User: The target is an XRE family transcriptional regulator from Burkholderiales.

Target sequence: MATPPGRRLVESTHPGNPPPVEIKAARVRAGISQAAAAKLIYKTTRAWELWEGGKRRMDPAFWDLFLIRIAGKAASGFCA

Starting minibinder: MSEEERKKVKEIIKKALRSGNRELFLELLDRYDLGDILEALLEAAIEEGDEEGAEKLVRGFPEDLIRVFRINFRKRKRRKLEKS

This is the structural model for those sequences.
């Protein structure tokens, strides 16, 4: 089962919420904890845990904000 | 934040939108996570049809946050119109 490389820019606005595997993959790639990730977008660690566990849907607004902010960190922290 | 708290926060935000009371809105930041408040603001602004009022309430917030809010407000407004 292939996950498409990169984002689907042709459809930059998702009709639904990002899936939990995508949320976790982005966080792990950025090299940050769930607590640090949640703080980037003004949410609690518990909220993040629920998103990665699939128990709550992550609002696309917070997904967009998260991606913008980790893109900046990834550029400055090329350790991986 | 519980669903009951979210509804209460949304009602307070609607009051802030209608009166232009930014201080009332900002007081929520002392009690609730900013993310939860912004989610409620987005819902309230859609229900009131008041994008401009909502942007006034978040004036001075980080620009990437405001931009993301604006984009997602317009996405949700478009979907709401499709249901009518």
């Amino acid at each position: 089962m292939a996950t498409p490389p990169g984002r689907r820019l042709v459809e930059s606005t998702h009709p639904g919420n990002p899936p939990p595997v995508e949320i976790k993959a982005a966080r792990v790639r950025a090299g940050i904890s769930q607590a640090a990730a949640a703080k980037l977008i003004y949410k609690t660690t518990r909220a993040w845990e629920l998103w990665e566990g699939g128990k709550r849907r992550m609002d696309p607004a917070f997904w967009d904000l998260f991606l913008i902010r980790i893109a900046g960190k990834a550029a400055s922290g090329f350790c991986a | 934040m519980s669903e009951e708290e979210r509804k209460k926060v949304k009602e307070i935000i609607k009051k802030a939108l209608r009166s232009g009371n930014r201080e009332l809105f900002l007081e929520l930041l002392d009690r609730y996570d900013l993310g939860d408040i912004l989610e409620a603001l987005l819902e309230a602004a859609i229900e009131e049809g008041d994008e401009e009022g909502a942007e006034k309430l978040v004036r001075g917030f980080p620009e990437d946050l405001i931009r993301v809010f604006r984009i997602n407000f317009r996405k949700r407004k478009r979907r709401k119109l499709e249901k009518s």

All structures and binding effects discussed here are computed, not measured.

The first candidate is E39P+P62F. Binder E39 forms a salt bridge with target K43 and lies against F62, near the like-charged D59; binder P62 grazes target Y42 and R69. Briefly: these replacements and predicted binding?

Advisor: They impair it, so the starting design remains the reference, the best so far. No reliable pose emerges. Proline may disturb the binder's third helix, though the two effects cannot be separated.

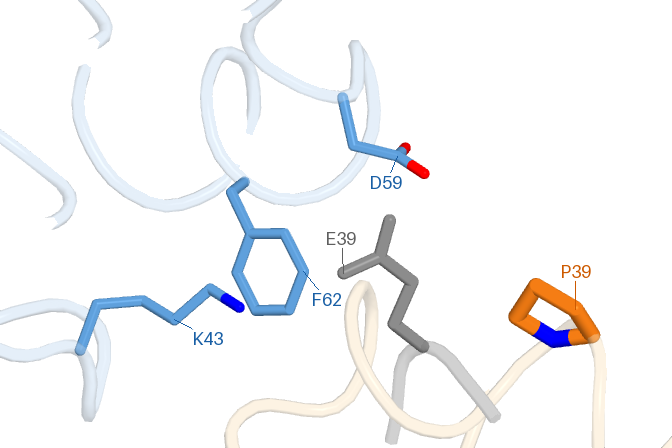
E39P overlaid on the reference pose, with the old side chain gray, the new one orange, and target K43, D59 and F62 blue. These views use one predicted model apiece and draw its polar contacts as dashes; only those that persist from model to model count as bonds in the text.

User: Binder D36 and K75 form salt bridges with target K43 and D64, respectively. Does D36G+K75N reduce the modelled hold?

Advisor: Yes, the modelled hold is reduced, and the binder's placement is uncertain. Removing both charges probably costs those bridges.

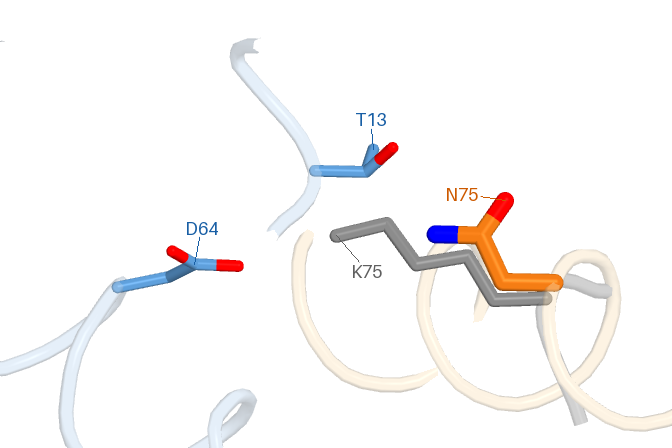
K75N overlaid on the reference pose, beside target T13 and D64.

User: On the binder's fifth helix, D64 pairs with target R69, and V68 nestles against target A61, D64 and L65. Describe the change in predicted affinity from D64L+V68I.

Advisor: Predicted affinity falls, with no dependable pose. Leucine cannot keep the salt bridge, and isoleucine may crowd the valine's site.

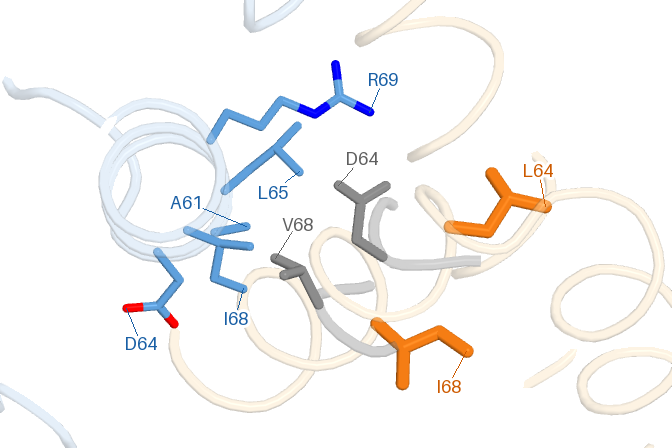
D64L+V68I overlaid on the reference pose, near target A61, D64, L65 and R69.

User: Binder N72 rests on target A61 and hydrogen-bonds to target D64; binder R79 has no steady partner. Would N72M+R79W be an upgrade?

Advisor: No, a predicted downgrade. The new contacts are unresolved, but methionine lacks the amide that makes the hydrogen bond, which may contribute.

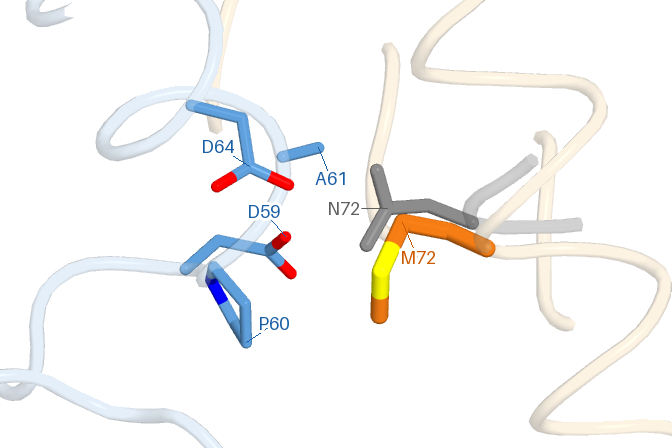
N72M beside target P60, A61 and D64.

User: Binder L34 leans on target Y42, while binder E3 makes no lasting contact. Does E3D+L34M leave binding unchanged?

Advisor: No, predicted binding goes up, and this becomes the reference. Binder M34 still meets target Y42, and binder D3 remains unengaged. Flexible methionine may fit the ring better, but the contacts do not explain the gain.

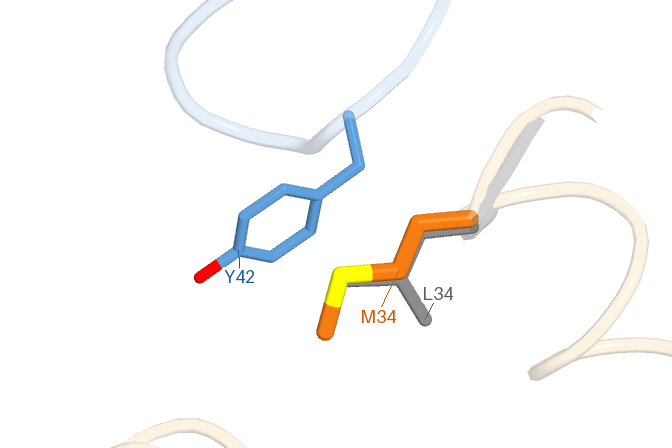
L34M beside target Y42, with the old binder overlaid on the new pose.

User: Binder M34 and L65 touch target Y42, binder D64 pairs with target R69, and binder K83 has no stable contact. Does M34E+D64W+L65F+K83N hold on more tightly?

Advisor: Seemingly not; its predicted grip loosens greatly, and the pose is unclear. Plausible causes include a charge against the tyrosine ring, a lost salt bridge and added bulk.

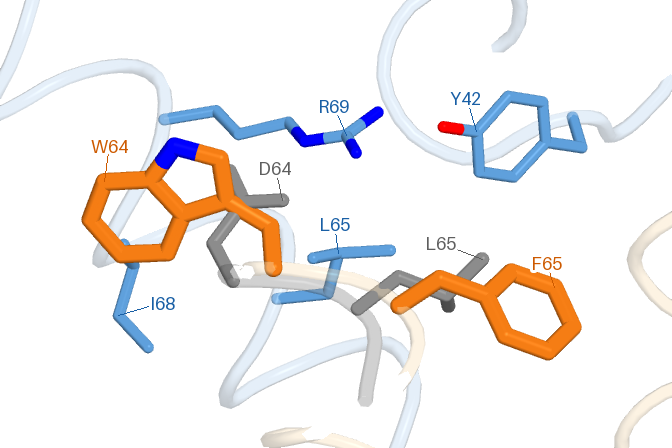
D64W+L65F overlaid on the reference pose, near target Y42, L65, I68 and R69.

User: Binder R67 brushes target I68, and binder R76 forms a salt bridge with target D59. Briefly: R67Y+R76N and binding?

Advisor: Essentially no predicted effect, so the reference stays. Binder Y67 settles against target I68, while binder N76 loses the bridge. The nonpolar gain may offset the electrostatic loss, or neither may matter much.

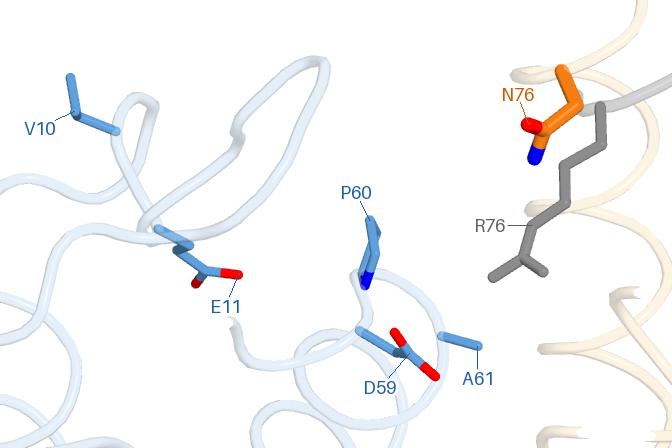
R76N near target D59, P60 and A61.

User: Binder E39 still contacts target K43 and F62 near D59, and binder N72 contacts target A61 and D64. Does E39Q+N72Q weaken the hold?

Advisor: No, the computed hold becomes firmer, and both replacements carry forward. Binder Q39 trades the salt bridge to target K43 for a hydrogen bond to D59, staying against F62. Binder Q72 keeps the old contacts and also reaches target P60. Relief of charge repulsion and longer reach could each help.

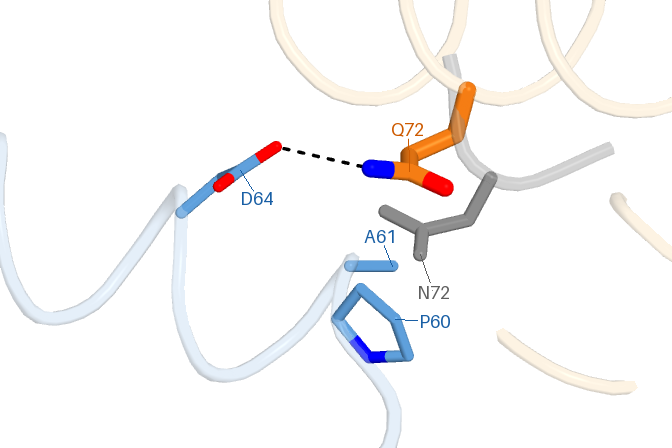
N72Q beside target P60, A61 and D64.

User: Binder G35 makes a backbone-to-backbone hydrogen bond with target Y42, and binder D36 pairs with target K43. How does predicted affinity change with G35L+D36M?

Advisor: Predicted affinity falls sharply, leaving no trustworthy pose. A side chain in place of glycine may keep the backbones apart, and methionine cannot form the salt bridge.

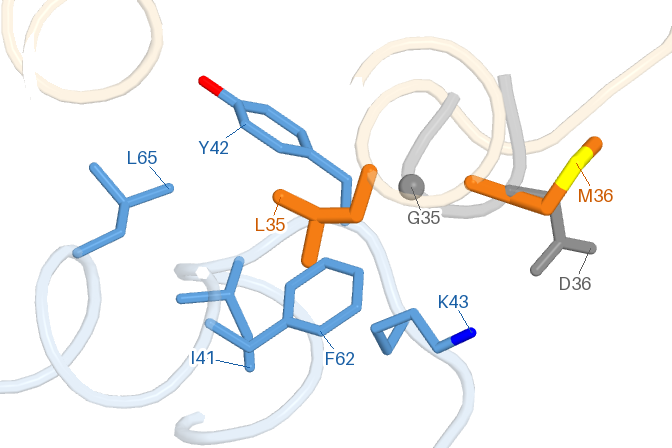
G35L+D36M overlaid on the reference pose, near target I41, Y42 and K43.

User: Binder L38 sits against target Y42, while binder E43 has no consistent contact. Suppose someone swaps in L38F+E43H. Is that an upgrade?

Advisor: Yes, a large predicted upgrade, and the new reference. Binder F38 lightly touches target A61 and F62, binder H43 grazes target D59, and binder R79 gains a hydrogen bond to the backbone of target P15. Removing an acid near target D59 may help, but these modest contacts do not fully explain the gain.

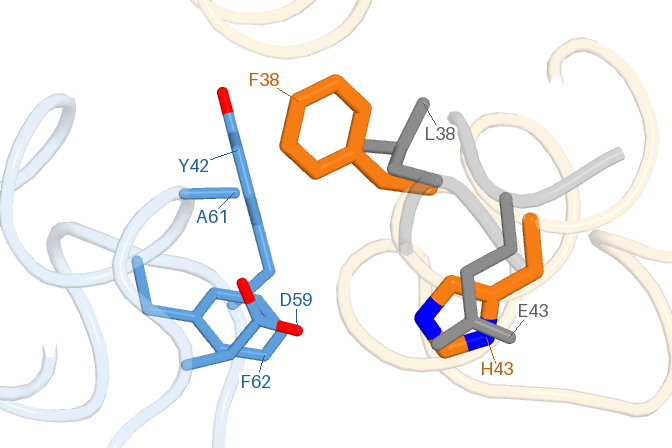
L38F+E43H near target Y42, D59, A61 and F62.

User: Binder R67 just reaches target I68, and binder V68 fits against target A61, D64 and L65. Does R67K+V68R leave binding unchanged?

Advisor: No, predicted binding goes down steeply, and the binder cannot be placed with confidence. Valine is a compact, nonpolar residue pressed against the target's helix, and a long, charged arginine probably does not fit there. Lysine at binder position 67 keeps the positive charge and looks the milder change, but its share of the loss is unknown.

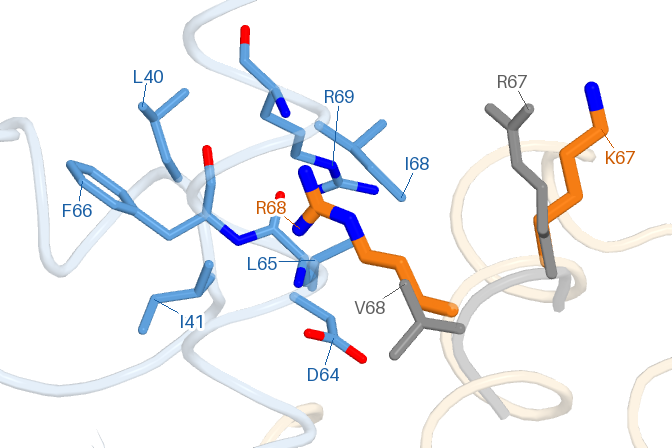
R67K+V68R overlaid on the reference pose, near target D64, L65, I68 and R69.

User: Binder D33, in a loop, skims target Y42 and T44; binder K8, I46 and G49 lack steady contacts. Does the K8R+D33L+I46V+G49E candidate hold on to the target more tightly?

Advisor: Seemingly yes; its predicted grip tightens, and all four replacements join the reference. Of these, only L33 engages the target, lying against its K43. Binder Q39 also packs against target D59, while binder R79 loses its hydrogen bond to target P15. Leucine may suit the lysine's hydrocarbon stem, though its contribution is not isolated.

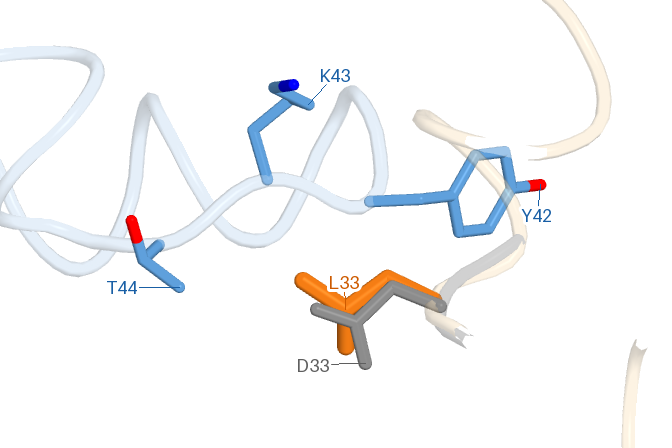
D33L beside target Y42, K43 and T44.

User: Binder G35 hydrogen-bonds to the backbone of target Y42, and binder F38 now rests on target A61. Binder Q39 hydrogen-bonds to target D59 and lies against it and F62, while binder P62 brushes target Y42 and R69. Briefly: G35I+F38D+Q39R+P62E and binding?

Advisor: They severely impair predicted binding, and no convincing pose remains. As with leucine earlier, a bulky side chain at binder position 35 may block the close approach of the backbones. Aspartate also puts a charge on a nonpolar contact, so several replacements could share the blame.

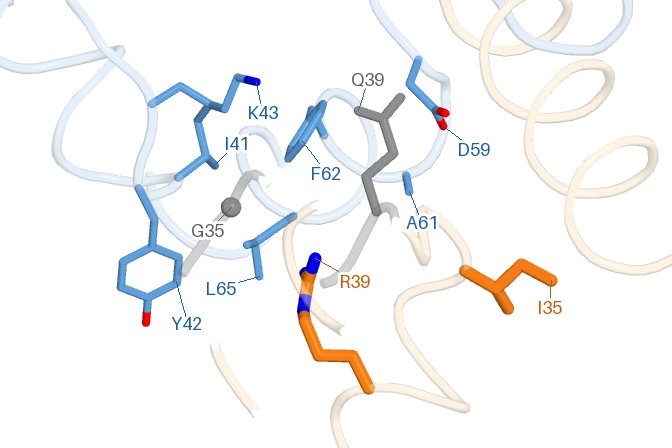
G35I+Q39R overlaid on the reference pose, near target Y42, K43, D59 and F62.

User: Binder L33 lies along target K43, and binder Q39 engages target D59 and F62. Does L33V+Q39G reduce how well the binder holds on?

Advisor: Yes, the modelled hold is reduced. Binder V33 only skims target Y42 and T44, and binder G39 loses the hydrogen bond, keeping just a faint contact with target F62. Binder F38 now settles against target F62, but binder L65 loses its contact with target L65. Both new residues are probably too short to reach their former partners well, and glycine may also loosen the helix.

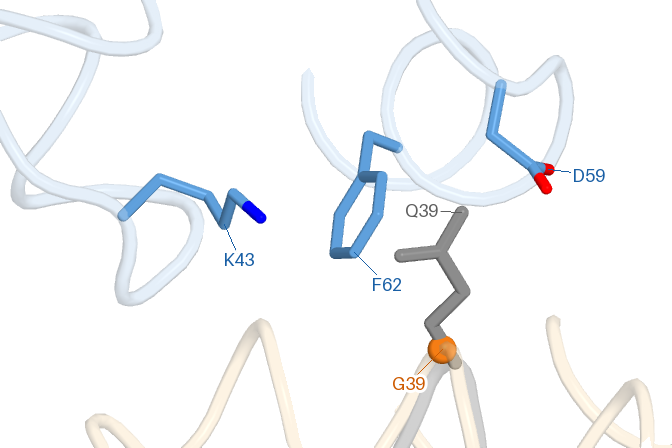
Q39G beside target K43, D59 and F62.

User: Binder L33 and D36 both meet target K43, the latter through a salt bridge. Binder Q39 hydrogen-bonds to target D59 and touches F62; binder Q72 hydrogen-bonds to target D64 and touches P60 and A61. Describe the change in predicted affinity from L33M+D36T+Q39D+Q72M.

Advisor: Predicted affinity falls a long way, and the new contacts cannot be assigned. Threonine gives up the charge that pairs with target K43, aspartate returns an acid to the neighbourhood of target D59, and methionine has no amide to offer target D64. Any of these could contribute.

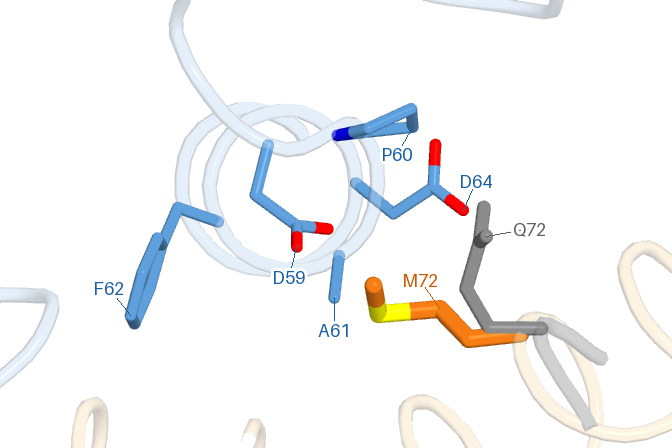
Q72M overlaid on the reference pose, near target P60, A61 and D64.

User: Binder M34 leans on target Y42, and binder V68 sits against target A61, D64 and L65. Suppose someone swaps in M34N+V68R. Would that be an upgrade?

Advisor: No, a large predicted downgrade, with no reliable placement. Two nonpolar contact residues become polar or charged, which probably spoils their packing. Both candidates with arginine at binder position 68 fare very poorly, although neither tests it alone.

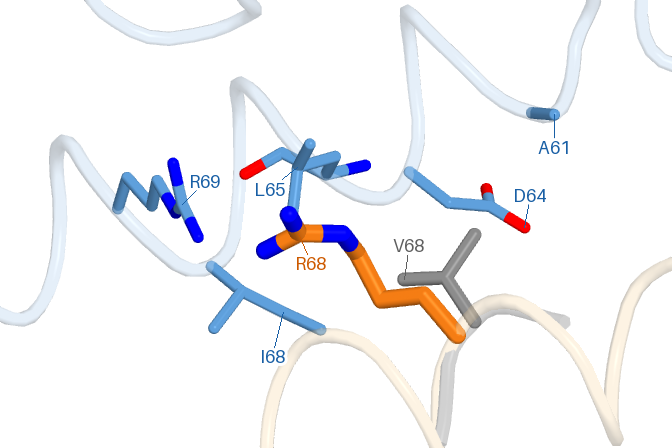
V68R overlaid on the reference pose, near target A61, D64 and L65.

User: Binder L33 rests on target K43, binder F38 on target A61, and binder L65 on target L65; binder R79 grazes target P15. Does L33F+F38E+L65R+R79K leave binding unchanged?

Advisor: No, predicted binding drops sharply, and the pose is uncertain. Charged groups are costly to shield from water, so placing them at the nonpolar contacts of binder positions 38 and 65 is a plausible cause. The other two replacements cannot be ruled out.

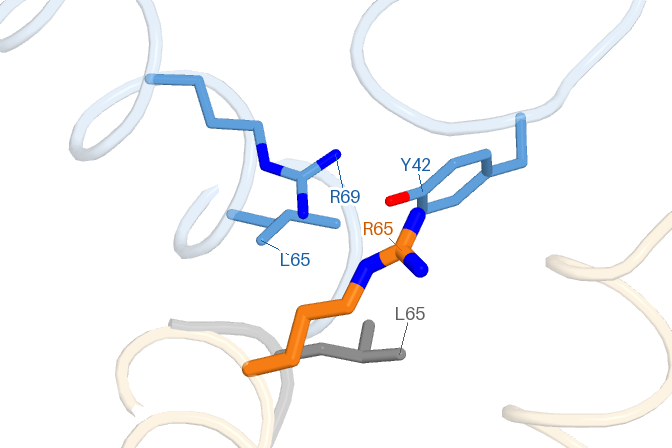
L65R overlaid on the reference pose, near target Y42, L65 and R69.

User: Which design comes out best overall?

Advisor: The one carrying E3D+K8R+D33L+L34M+L38F+E39Q+E43H+I46V+G49E+N72Q. Its predicted binding is far better than the starting design's, and its interface is modelled with confidence.

Final sequence: MSDEERKRVKEIIKKALRSGNRELFLELLDRYLMGDIFQALLHAAVEEEDEEGAEKLVRGFPEDLIRVFRIQFRKRKRRKLEKS

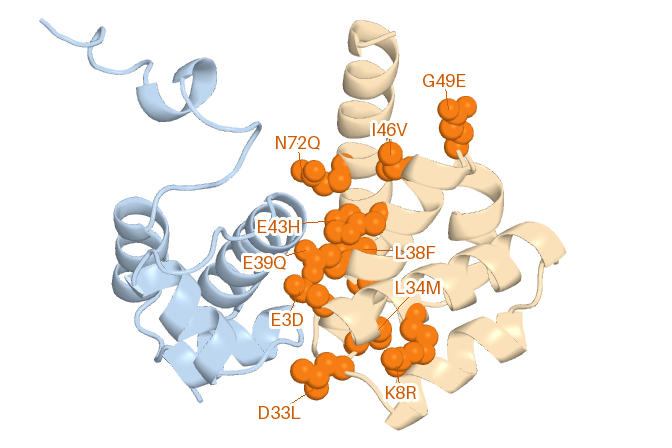
The whole final complex, with the target pale blue, the binder pale orange, and the side chains that differ from the start as orange spheres.

User: What does this target want from a binder?

Advisor: The predictions favor a binder that grips both the target's Y42 and K43 loop and its stretch from D59 to R69. Every candidate combines replacements, so preferences at single positions are inferences.

At the target loop, they favor nonpolar side chains at binder positions 33 and 34, here leucine against target K43 and methionine against target Y42. Glycine at binder position 35 leaves room for the backbone hydrogen bond, and binder D36 pairs with target K43.

Along the target helix, they favor nonpolar packing by binder F38, L65 and a compact V68 over target A61 and L65. Neutral amides suit the target's acids, with binder Q39 hydrogen-bonding to target D59 and binder Q72 to target D64, while binder D64 supplies an acid for target R69. The salt bridge from binder R76 to target D59 appears dispensable, at least alongside R67Y.

The predictions argue against bulk at binder position 35, polar or charged residues at 34, 38, 65 and 68, and losing the acids at 36 and 64. They also disfavor methionine at binder position 72, and proline, glycine or an acid at 39.